# Mutating a nanobody against a Tumebacillus GAF domain-containing protein

The starting design is a nanobody (VHH) that lays its CDR3 loop along a strand of its target, a GAF domain-containing protein from Tumebacillus. Every structure and every effect on binding described here is computed, not measured.

Target sequence: MLHVHTRIQRELDRLRTEIEVDFVAIALTDPTEHVIRFRFVSGNRNDRYKRIVLRPGKGLAGTVIRMGRPLLMQFTEPKSLDDPREYSILLAEGLKSLVGVPMEADGGCVPSMMLVGCRSYREFSNEDVARILAKANELRAWIHRHDFPVYSKEKGHEGVNP

Starting nanobody: QVQLVESGGGLVQAGGSLRLSCAASGLAFSDYIMGWFRQAPGKEREFVAAITWDGSTRYADSVKGRFTISRDNSKNTQYLQMNSLKPEDTAVYYCAASQYIRIGNSTQYDYWGQGTQVTVSS

Co-folded model of the target and the binder:
Amino acid sequence: MLHVHTRIQRELDRLRTEIEVDFVAIALTDPTEHVIRFRFVSGNRNDRYKRIVLRPGKGLAGTVIRMGRPLLMQFTEPKSLDDPREYSILLAEGLKSLVGVPMEADGGCVPSMMLVGCRSYREFSNEDVARILAKANELRAWIHRHDFPVYSKEKGHEGVNP
Amino acid sequence: QVQLVESGGGLVQAGGSLRLSCAASGLAFSDYIMGWFRQAPGKEREFVAAITWDGSTRYADSVKGRFTISRDNSKNTQYLQMNSLKPEDTAVYYCAASQYIRIGNSTQYDYWGQGTQVTVSS
């Protein structure tokens, strides 16, 4: 369990450097409470992400998960949002541009997404989005092995799924 | 191969209305976010409105309450109903399509029409 969390964290830190962004996060759906929470972050400036709880289909993460497609946001000014609570992570981290991508699910898996963002204006190309999506799908394979198993109290099953 | 064609532009008095249409060929609207942008002389192209494949809409603050975006998937066409037009709405209006949800000022849409002129006289 701790080994997998540490590896996921390392991969997020690496991705943040490789694509030269300020912030990376993974949000997971909790199937018991049917809420979405940010479980992994890299480059955060505060701990507000820990208190963000989203209903399905709500906010940036809920929208990406519901639609199953990438979402891009770019602002020259941090305003013109319909409901600031729906974009709490953007406000909490001061993001001016971001990409949210769905993380591929293996049927029956908890829905999840990865967010990448900058505190300055930046345009993300289709090539950037494809690279971010590919990385998200790599990390999903690791998270899938350790999300909410049906019978196990301890999530550290031995072996690696193929 | 993909074409987006705008129509419905023209000259109108302040306070008047226009309806823009954008017909698409080579793509199915059910797979895309459709949007409208505009560009006034000497200014950068700016976001006006967008509609997702599930019907959710977004608008720039400057047009909220006055403009309405809609779509008809059976005709592969989207519309922009523009009411209470102001001289400041004068611009070339562009139809655009994106396979990703885009919020804010992004102009990285995948496909663009050639534009239709809207002129609002005072």

Numbering runs sequentially along each chain and follows no antibody scheme.

In CDR3, Ile101, Ile103 and Asn105 form backbone hydrogen bonds with the target's Pro70, Leu72 and Gln74, much like a strand joining a sheet. Side chains from Tyr100 to Ile103 cover a hydrophobic patch that includes the target's Met67, Pro70, Leu71, Leu72, Met73 and Val129. Further along, Gln108 and Asp110 hydrogen-bond to the target's Glu123 and Asn126. In the other loops, Asp31 and Asp54 form salt bridges with the target's Arg69 and Arg66 respectively, and Trp53 rests against Met67 and Arg69.

Each candidate is built on the running best and compared with it, beginning with this design.

## 1. G104L/Q108N

With G104L/Q108N, the modelled interface deteriorates. In the starting CDR3, Gly104 only grazes the target's Gln74 and Phe75, while Gln108 hydrogen-bonds to Glu123. The mutant cannot be placed reliably, so its contacts are unknown. Leucine may restrict a backbone that needs glycine's freedom, or the shorter asparagine may fall short of Glu123.

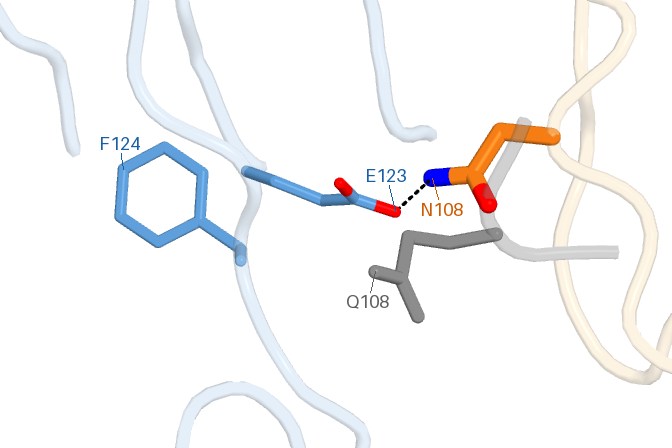
Q108N beside the target's Glu123 and Phe124, with the old side chain in gray, the new one in orange and target residues in blue. These views use one predicted model apiece and draw its polar contacts as dashes; a bond that most other predictions lack is treated as absent in the text.

## 2. I103F/N105Q

The modelled interface deteriorates under I103F/N105Q, and no dependable binding geometry emerges. Both original residues pair with the target's backbone, with Ile103 also lying against Leu71 and Met73 and Asn105 hydrogen-bonding to Thr76. The mutations preserve general chemical character, so altered shape or reach is a plausible cause, though neither can be singled out.

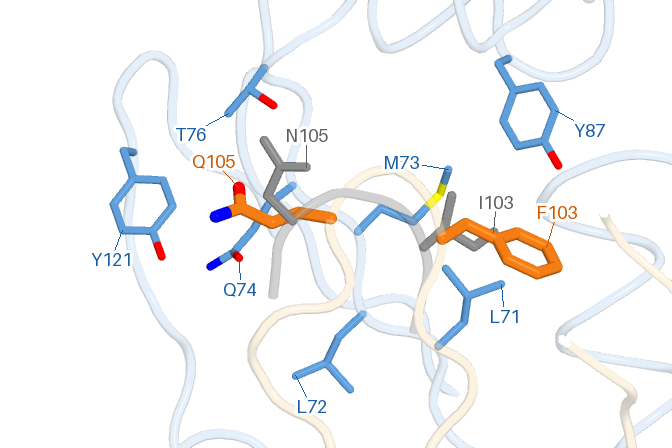
I103F and N105Q along the target's Leu71 to Gln74, with Thr76 and Tyr87.

## 3. G104W/S106R

This candidate carries G104W/S106R, and the modelled interface deteriorates. Ser106 originally hydrogen-bonds to the target's Gln74, which Gly104 just brushes. Two very large side chains may crowd this part of CDR3, but the mutant's placement is too uncertain to check. The starting design remains the running best.

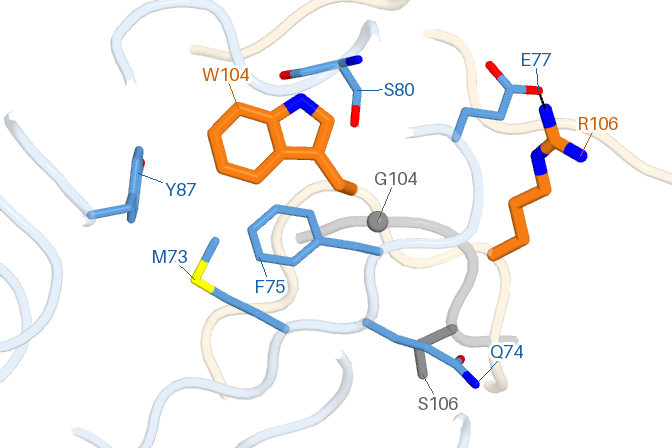
G104W and S106R near the target's Gln74, Phe75, Glu77 and Ser80.

## 4. S30L/I103W

With S30L in CDR1 and I103W in CDR3, the modelled interface improves greatly. Trp103 keeps isoleucine's contacts with the target's Leu71 and Met73 and extends to Gly59, Leu60, Thr63 and Tyr87. Its broad indole ring seems to fill a space between the strand and nearby helices. Leu30 makes no lasting contact, so tryptophan is the likelier contributor, although it is not tested alone.

Elsewhere, the binder's Thr52 and Asn105 settle against Met67 and Thr76, while Ser106 and the backbone at 103 lose their hydrogen bonds to Gln74. Both mutations are carried forward.

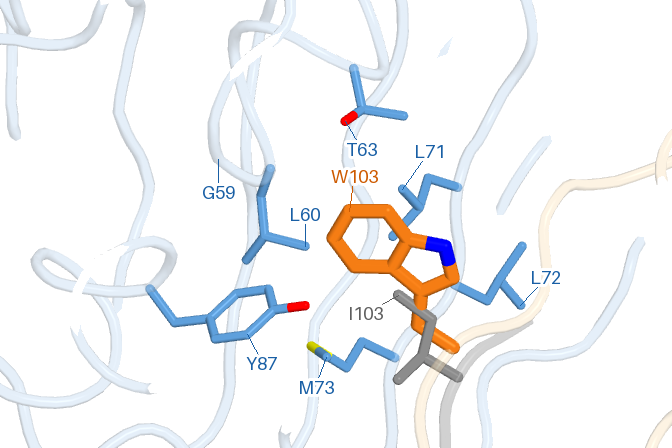
I103W among the target's Gly59, Leu60, Thr63, Leu71, Met73 and Tyr87.

## 5. W53E/G104I

W53E/G104I makes the modelled interface deteriorate. Locally, both changes look attractive: Glu53 stays against the target's Met67 and forms a salt bridge with Arg69, and Ile104 reaches Leu72, Met73 and Gln74. However, the binder's Trp103 loses Gly59 and Leu60, and Thr52 loses Met67. The new contacts may not repay a less well seated tryptophan.

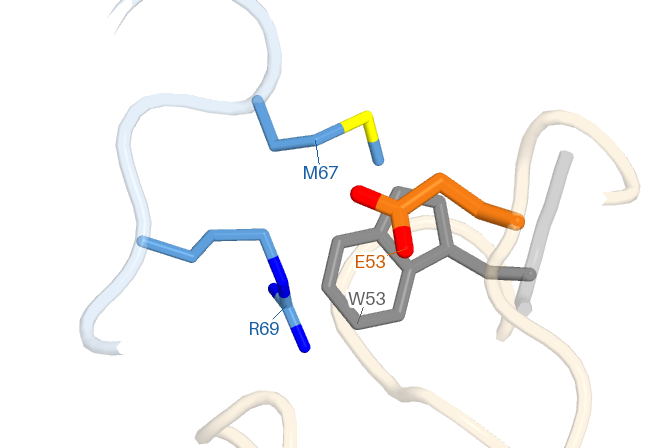
W53E next to the target's Met67 and Arg69.

## 6. Y59I/G104Q

Under Y59I/G104Q, the modelled interface deteriorates sharply, leaving no trustworthy pose. The binder's Tyr59 has no stable contact to lose and Gly104 only skims the target's Gln74, so direct contacts do not explain this. An effect on loop conformation is possible.

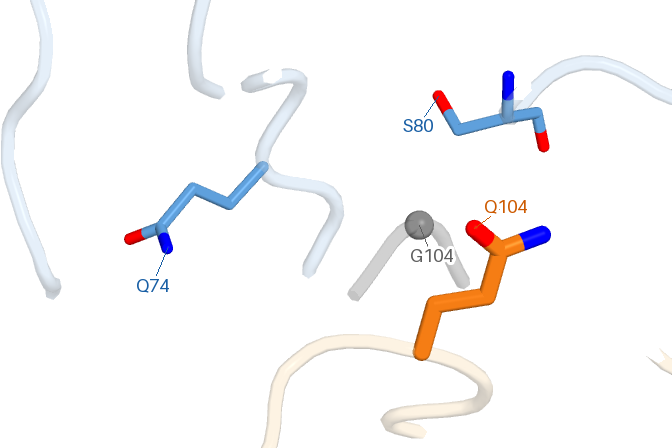
G104Q laid onto the earlier design's pose, near the target's Gln74 and Ser80.

## 7. D54E/R102Q

The mutations here are D54E/R102Q, and the modelled interface deteriorates badly. In the running best, Asp54 lies against the target's Met67 and Arg102 against Leu72. The new contacts cannot be read with confidence. Glutamate keeps the charge but may be too long, while glutamine removes a charge and offers Leu72 a shorter aliphatic stem.

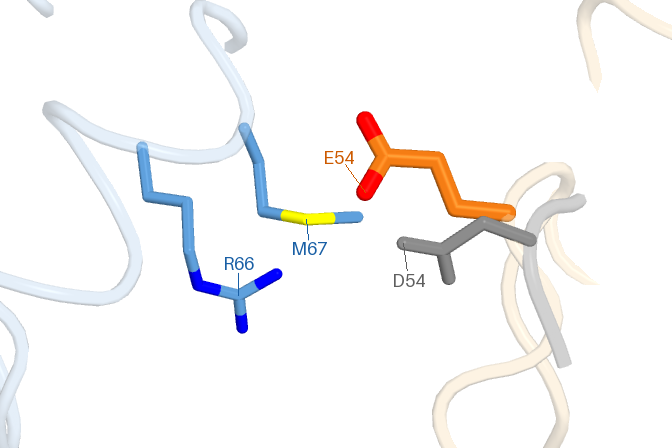
D54E beside the target's Arg66 and Met67.

## 8. I101V/D110F

A large deterioration of the modelled interface follows I101V/D110F. Ile101 sits among the target's Met67, Arg69 and Leu71 while pairing with its backbone, and Asp110 hydrogen-bonds to Asn126. Valine would fill less space, and phenylalanine's side chain cannot make that bond. Either could matter, as there is no reliable complex to inspect.

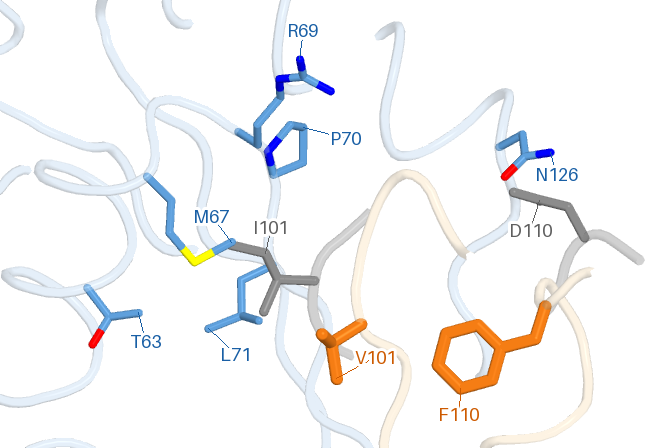
I101V and D110F with the target's Met67, Arg69, Pro70, Leu71 and Asn126.

## 9. T52S/Y100F

With T52S/Y100F, the modelled interface deteriorates. Phe100 retains tyrosine's contacts with the target's Pro70, Leu72 and Val129, but Ser52 lets go of Met67, and the binder's Asn105 fits less closely against Thr76. The cost could come from this looser packing or from the missing tyrosine hydroxyl.

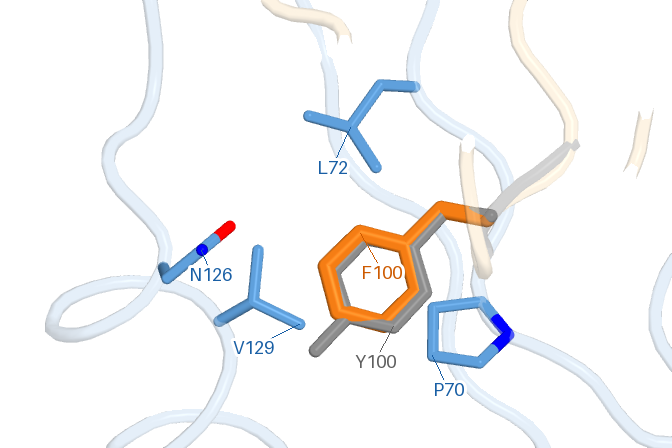
Y100F by the target's Pro70, Leu72, Asn126 and Val129.

## 10. I101N/Q108N

The modelled interface deteriorates severely with I101N/Q108N, and the nanobody finds no well-defined position. Asparagine at 101 would put a polar amide against the target's Met67 and Leu71, probably shedding water without finding good hydrogen-bond partners. Shortening Gln108 may also break its bond to the target's Glu123.

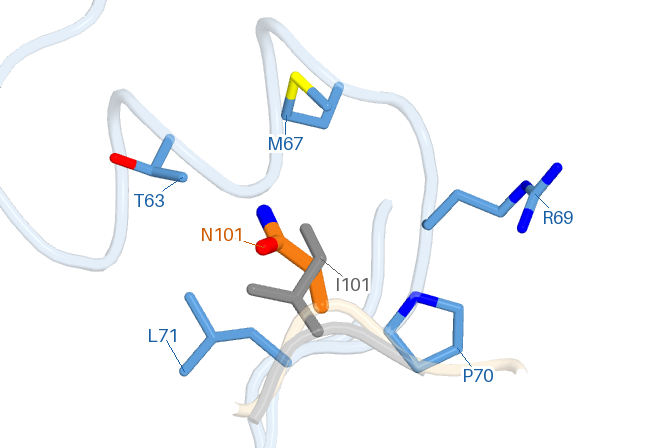
I101N laid onto the earlier design's pose, among the target's Thr63, Met67, Arg69 and Leu71.

## 11. W103Y/N105G

This candidate combines W103Y/N105G, and the modelled interface deteriorates. Tyr103 holds the target's Leu71 and Met73 but gives up Gly59, Leu60, Thr63 and Tyr87, suggesting that a single ring cannot span what indole does. Gly105 also loses asparagine's hydrogen bonds to Gln74 and Thr76, so both mutations may contribute.

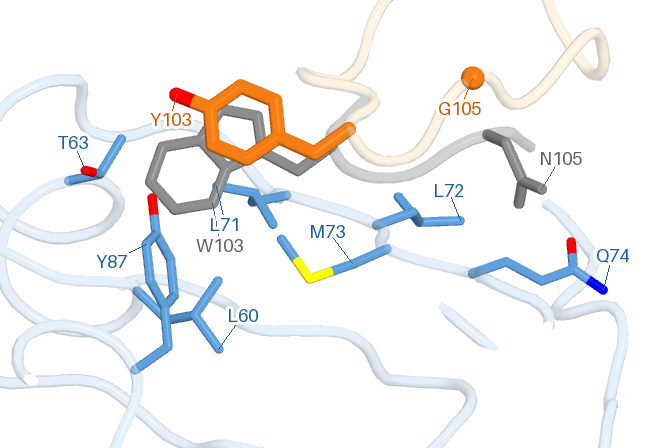
W103Y and N105G with the target's Leu60, Thr63, Leu71, Met73, Gln74 and Tyr87.

## 12. I33Y/W53H

Under I33Y/W53H, the modelled interface improves. His53 in CDR2 preserves tryptophan's contacts with the target's Met67 and Arg69 and adds a hydrogen bond to Arg69, although the binder's Thr52 slips off Met67. A compact polar ring plausibly suits this partly greasy, partly charged spot. Tyr33 in CDR1 makes no persistent contact, but an indirect contribution cannot be excluded. Both mutations join the running best.

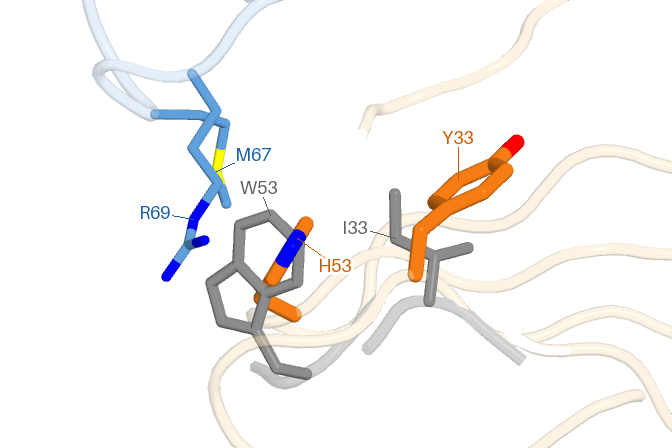
W53H and I33Y, shown with the target's Met67 and Arg69.

## 13. R58N/W103Y

R58N/W103Y causes the modelled interface to deteriorate sharply. Asn58 in CDR2 loses the salt bridge that arginine makes with the target's Asp82. Tyr103 retains only the Leu71 contact and the backbone bond to Leu72, and the binder's His53 parts from Arg69. Weakening both loops together may account for the size of the drop.

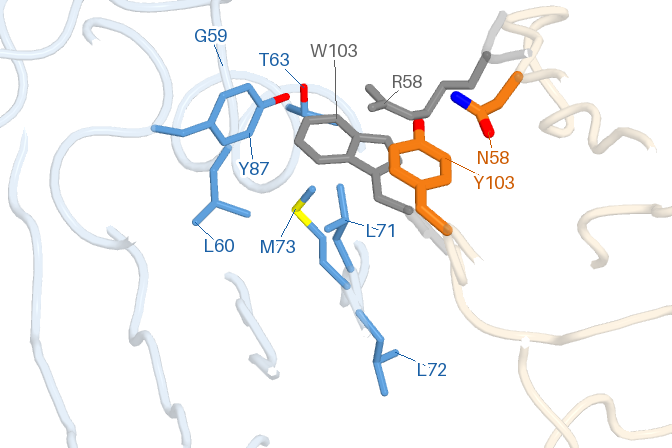
W103Y and R58N, shown with the target's Gly59, Leu60, Thr63, Leu71, Met73 and Tyr87.

## 14. Y100W/S106A

With Y100W/S106A, the modelled interface deteriorates. Trp100 still covers the target's Pro70, Leu72 and Val129 and now hydrogen-bonds to Asn126, while the binder's Arg102 gains contact with Leu72. Ala106 gives up only a faint touch on Glu123. These contacts do not explain the result.

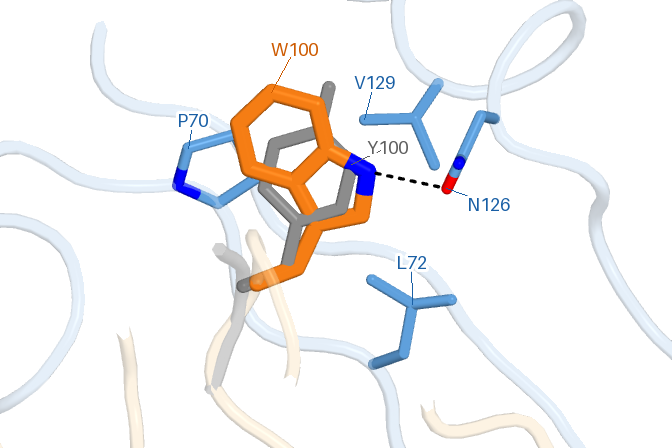
Y100W beside the target's Pro70, Leu72, Asn126 and Val129.

## 15. Y100E/N105L

The modelled interface deteriorates steeply with Y100E/N105L, and no credible pose results. Glutamate would replace an aromatic ring with a charge on the target's hydrophobic Pro70, Leu72 and Val129, a likely penalty. Asn105 contributes a backbone bond to Gln74, which leucine could in principle keep, but its separate effect is unknown.

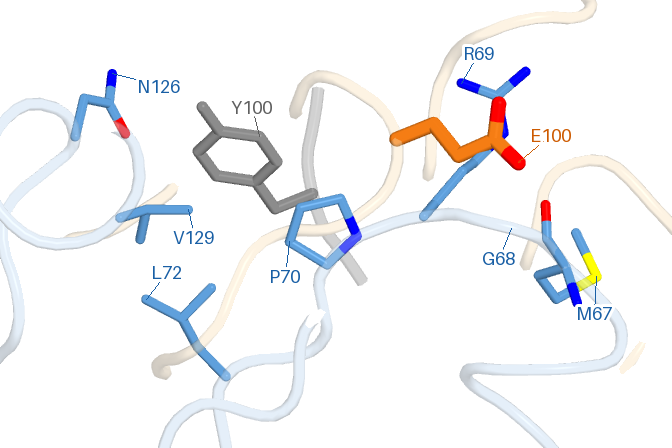
Y100E laid onto the earlier design's pose, near the target's Pro70, Leu72, Asn126 and Val129.

## 16. T52S/N105P

This candidate carries T52S/N105P, and the modelled interface improves. Pro105 gives up asparagine's backbone hydrogen bond to the target's Gln74 and rests against Thr76, while the binder's Ser106 gains a hydrogen bond to Glu123. Proline's rigidity may hold CDR3 in a suitable shape. Ser52 just grazes Met67, where threonine has no stable contact, and its share of the gain is unresolved. Both mutations are kept.

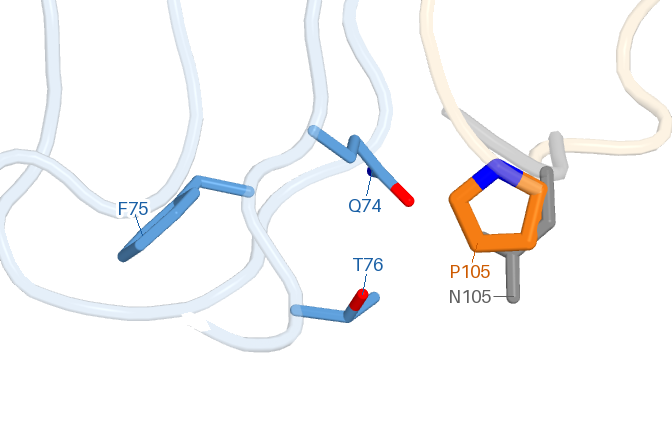
N105P next to the target's Gln74, Phe75 and Thr76.

## 17. L30S/W103Y

With L30S/W103Y, the modelled interface deteriorates. Binder residue 30 only brushes the target's Arg69 as either leucine or serine. Tyr103 preserves the backbone pairing and the Leu71 and Met73 contacts, but loses Gly59, Leu60, Thr63 and Tyr87. With little else changing, this supports the inference that tryptophan's reach matters.

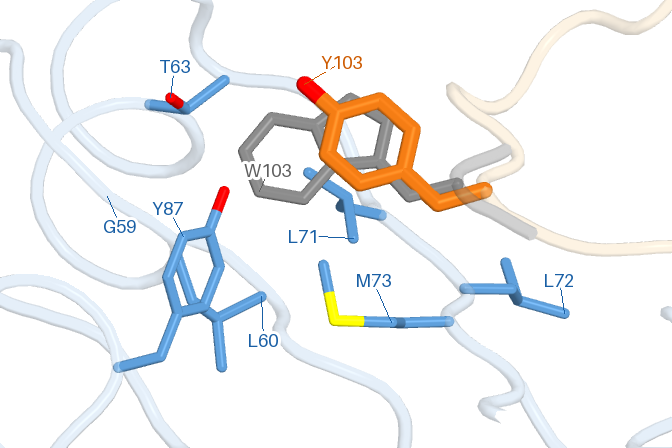
W103Y among the target's Gly59, Leu60, Thr63, Leu71, Met73 and Tyr87.

## 18. Y100K/P105Q

Under Y100K/P105Q, the modelled interface deteriorates greatly, and the arrangement of the complex becomes uncertain. Lysine is probably a poor substitute for a flat ring on the target's Pro70, Leu72 and Val129. Glutamine removes proline's constraint on the loop and may disturb its fit against Thr76.

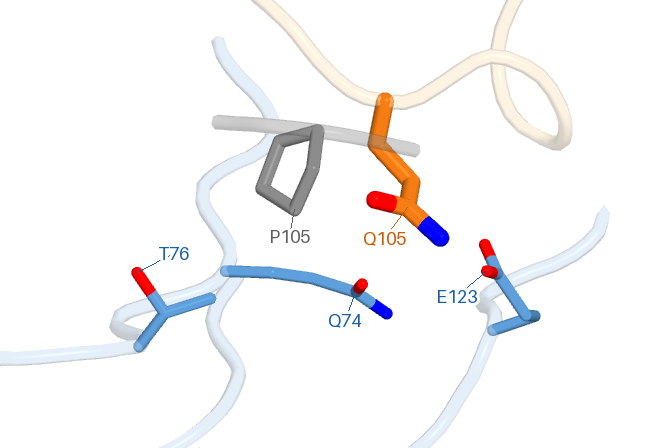
P105Q laid onto the earlier design's pose, near the target's Gln74, Thr76 and Glu123.

## The overall best design

Candidate 16 is the overall best, carrying S30L/I33Y/T52S/W53H/I103W/N105P. Its modelled interface is greatly improved over the start and is predicted with confidence. In this final model, His53 still lies against the target's Met67 and Arg69, although the hydrogen bond seen in candidate 12 is absent.

Final nanobody: QVQLVESGGGLVQAGGSLRLSCAASGLAFLDYYMGWFRQAPGKEREFVAAISHDGSTRYADSVKGRFTISRDNSKNTQYLQMNSLKPEDTAVYYCAASQYIRWGPSTQYDYWGQGTQVTVSS

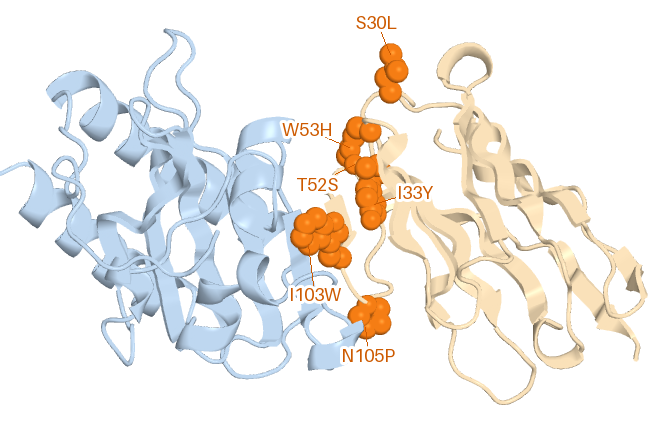
The whole final complex, with the target in pale blue, the binder in pale orange and side chains that differ from the start as orange spheres.

## What this target wants from a binder

The predictions favor a CDR3 that pairs with the target's backbone at Pro70, Leu72 and Gln74 and covers the hydrophobic surface on either side. Since mutations come in pairs, preferences at single positions are inferences. The best supported is tryptophan at binder position 103, reaching from the target's Leu71 and Met73 to Leu60, Thr63 and Tyr87. Beside it, the favored residues are aromatic Tyr100, hydrophobic Ile101, small Gly104 and rigid Pro105.

Around that core, the models favor the binder's acidic Asp31 and Asp54 opposite the target's Arg69 and Arg66, with a compact ring, His53, against Met67 and Arg69. Polar Ser106, Gln108 and Asp110 suit the target's Glu123 and Asn126.

The predictions argue against a charge at binder position 100, a smaller or polar residue at 101, a single ring at 103 and a bulky side chain at 104. They also caution against accepting new local contacts that come with a poorer fit for Trp103.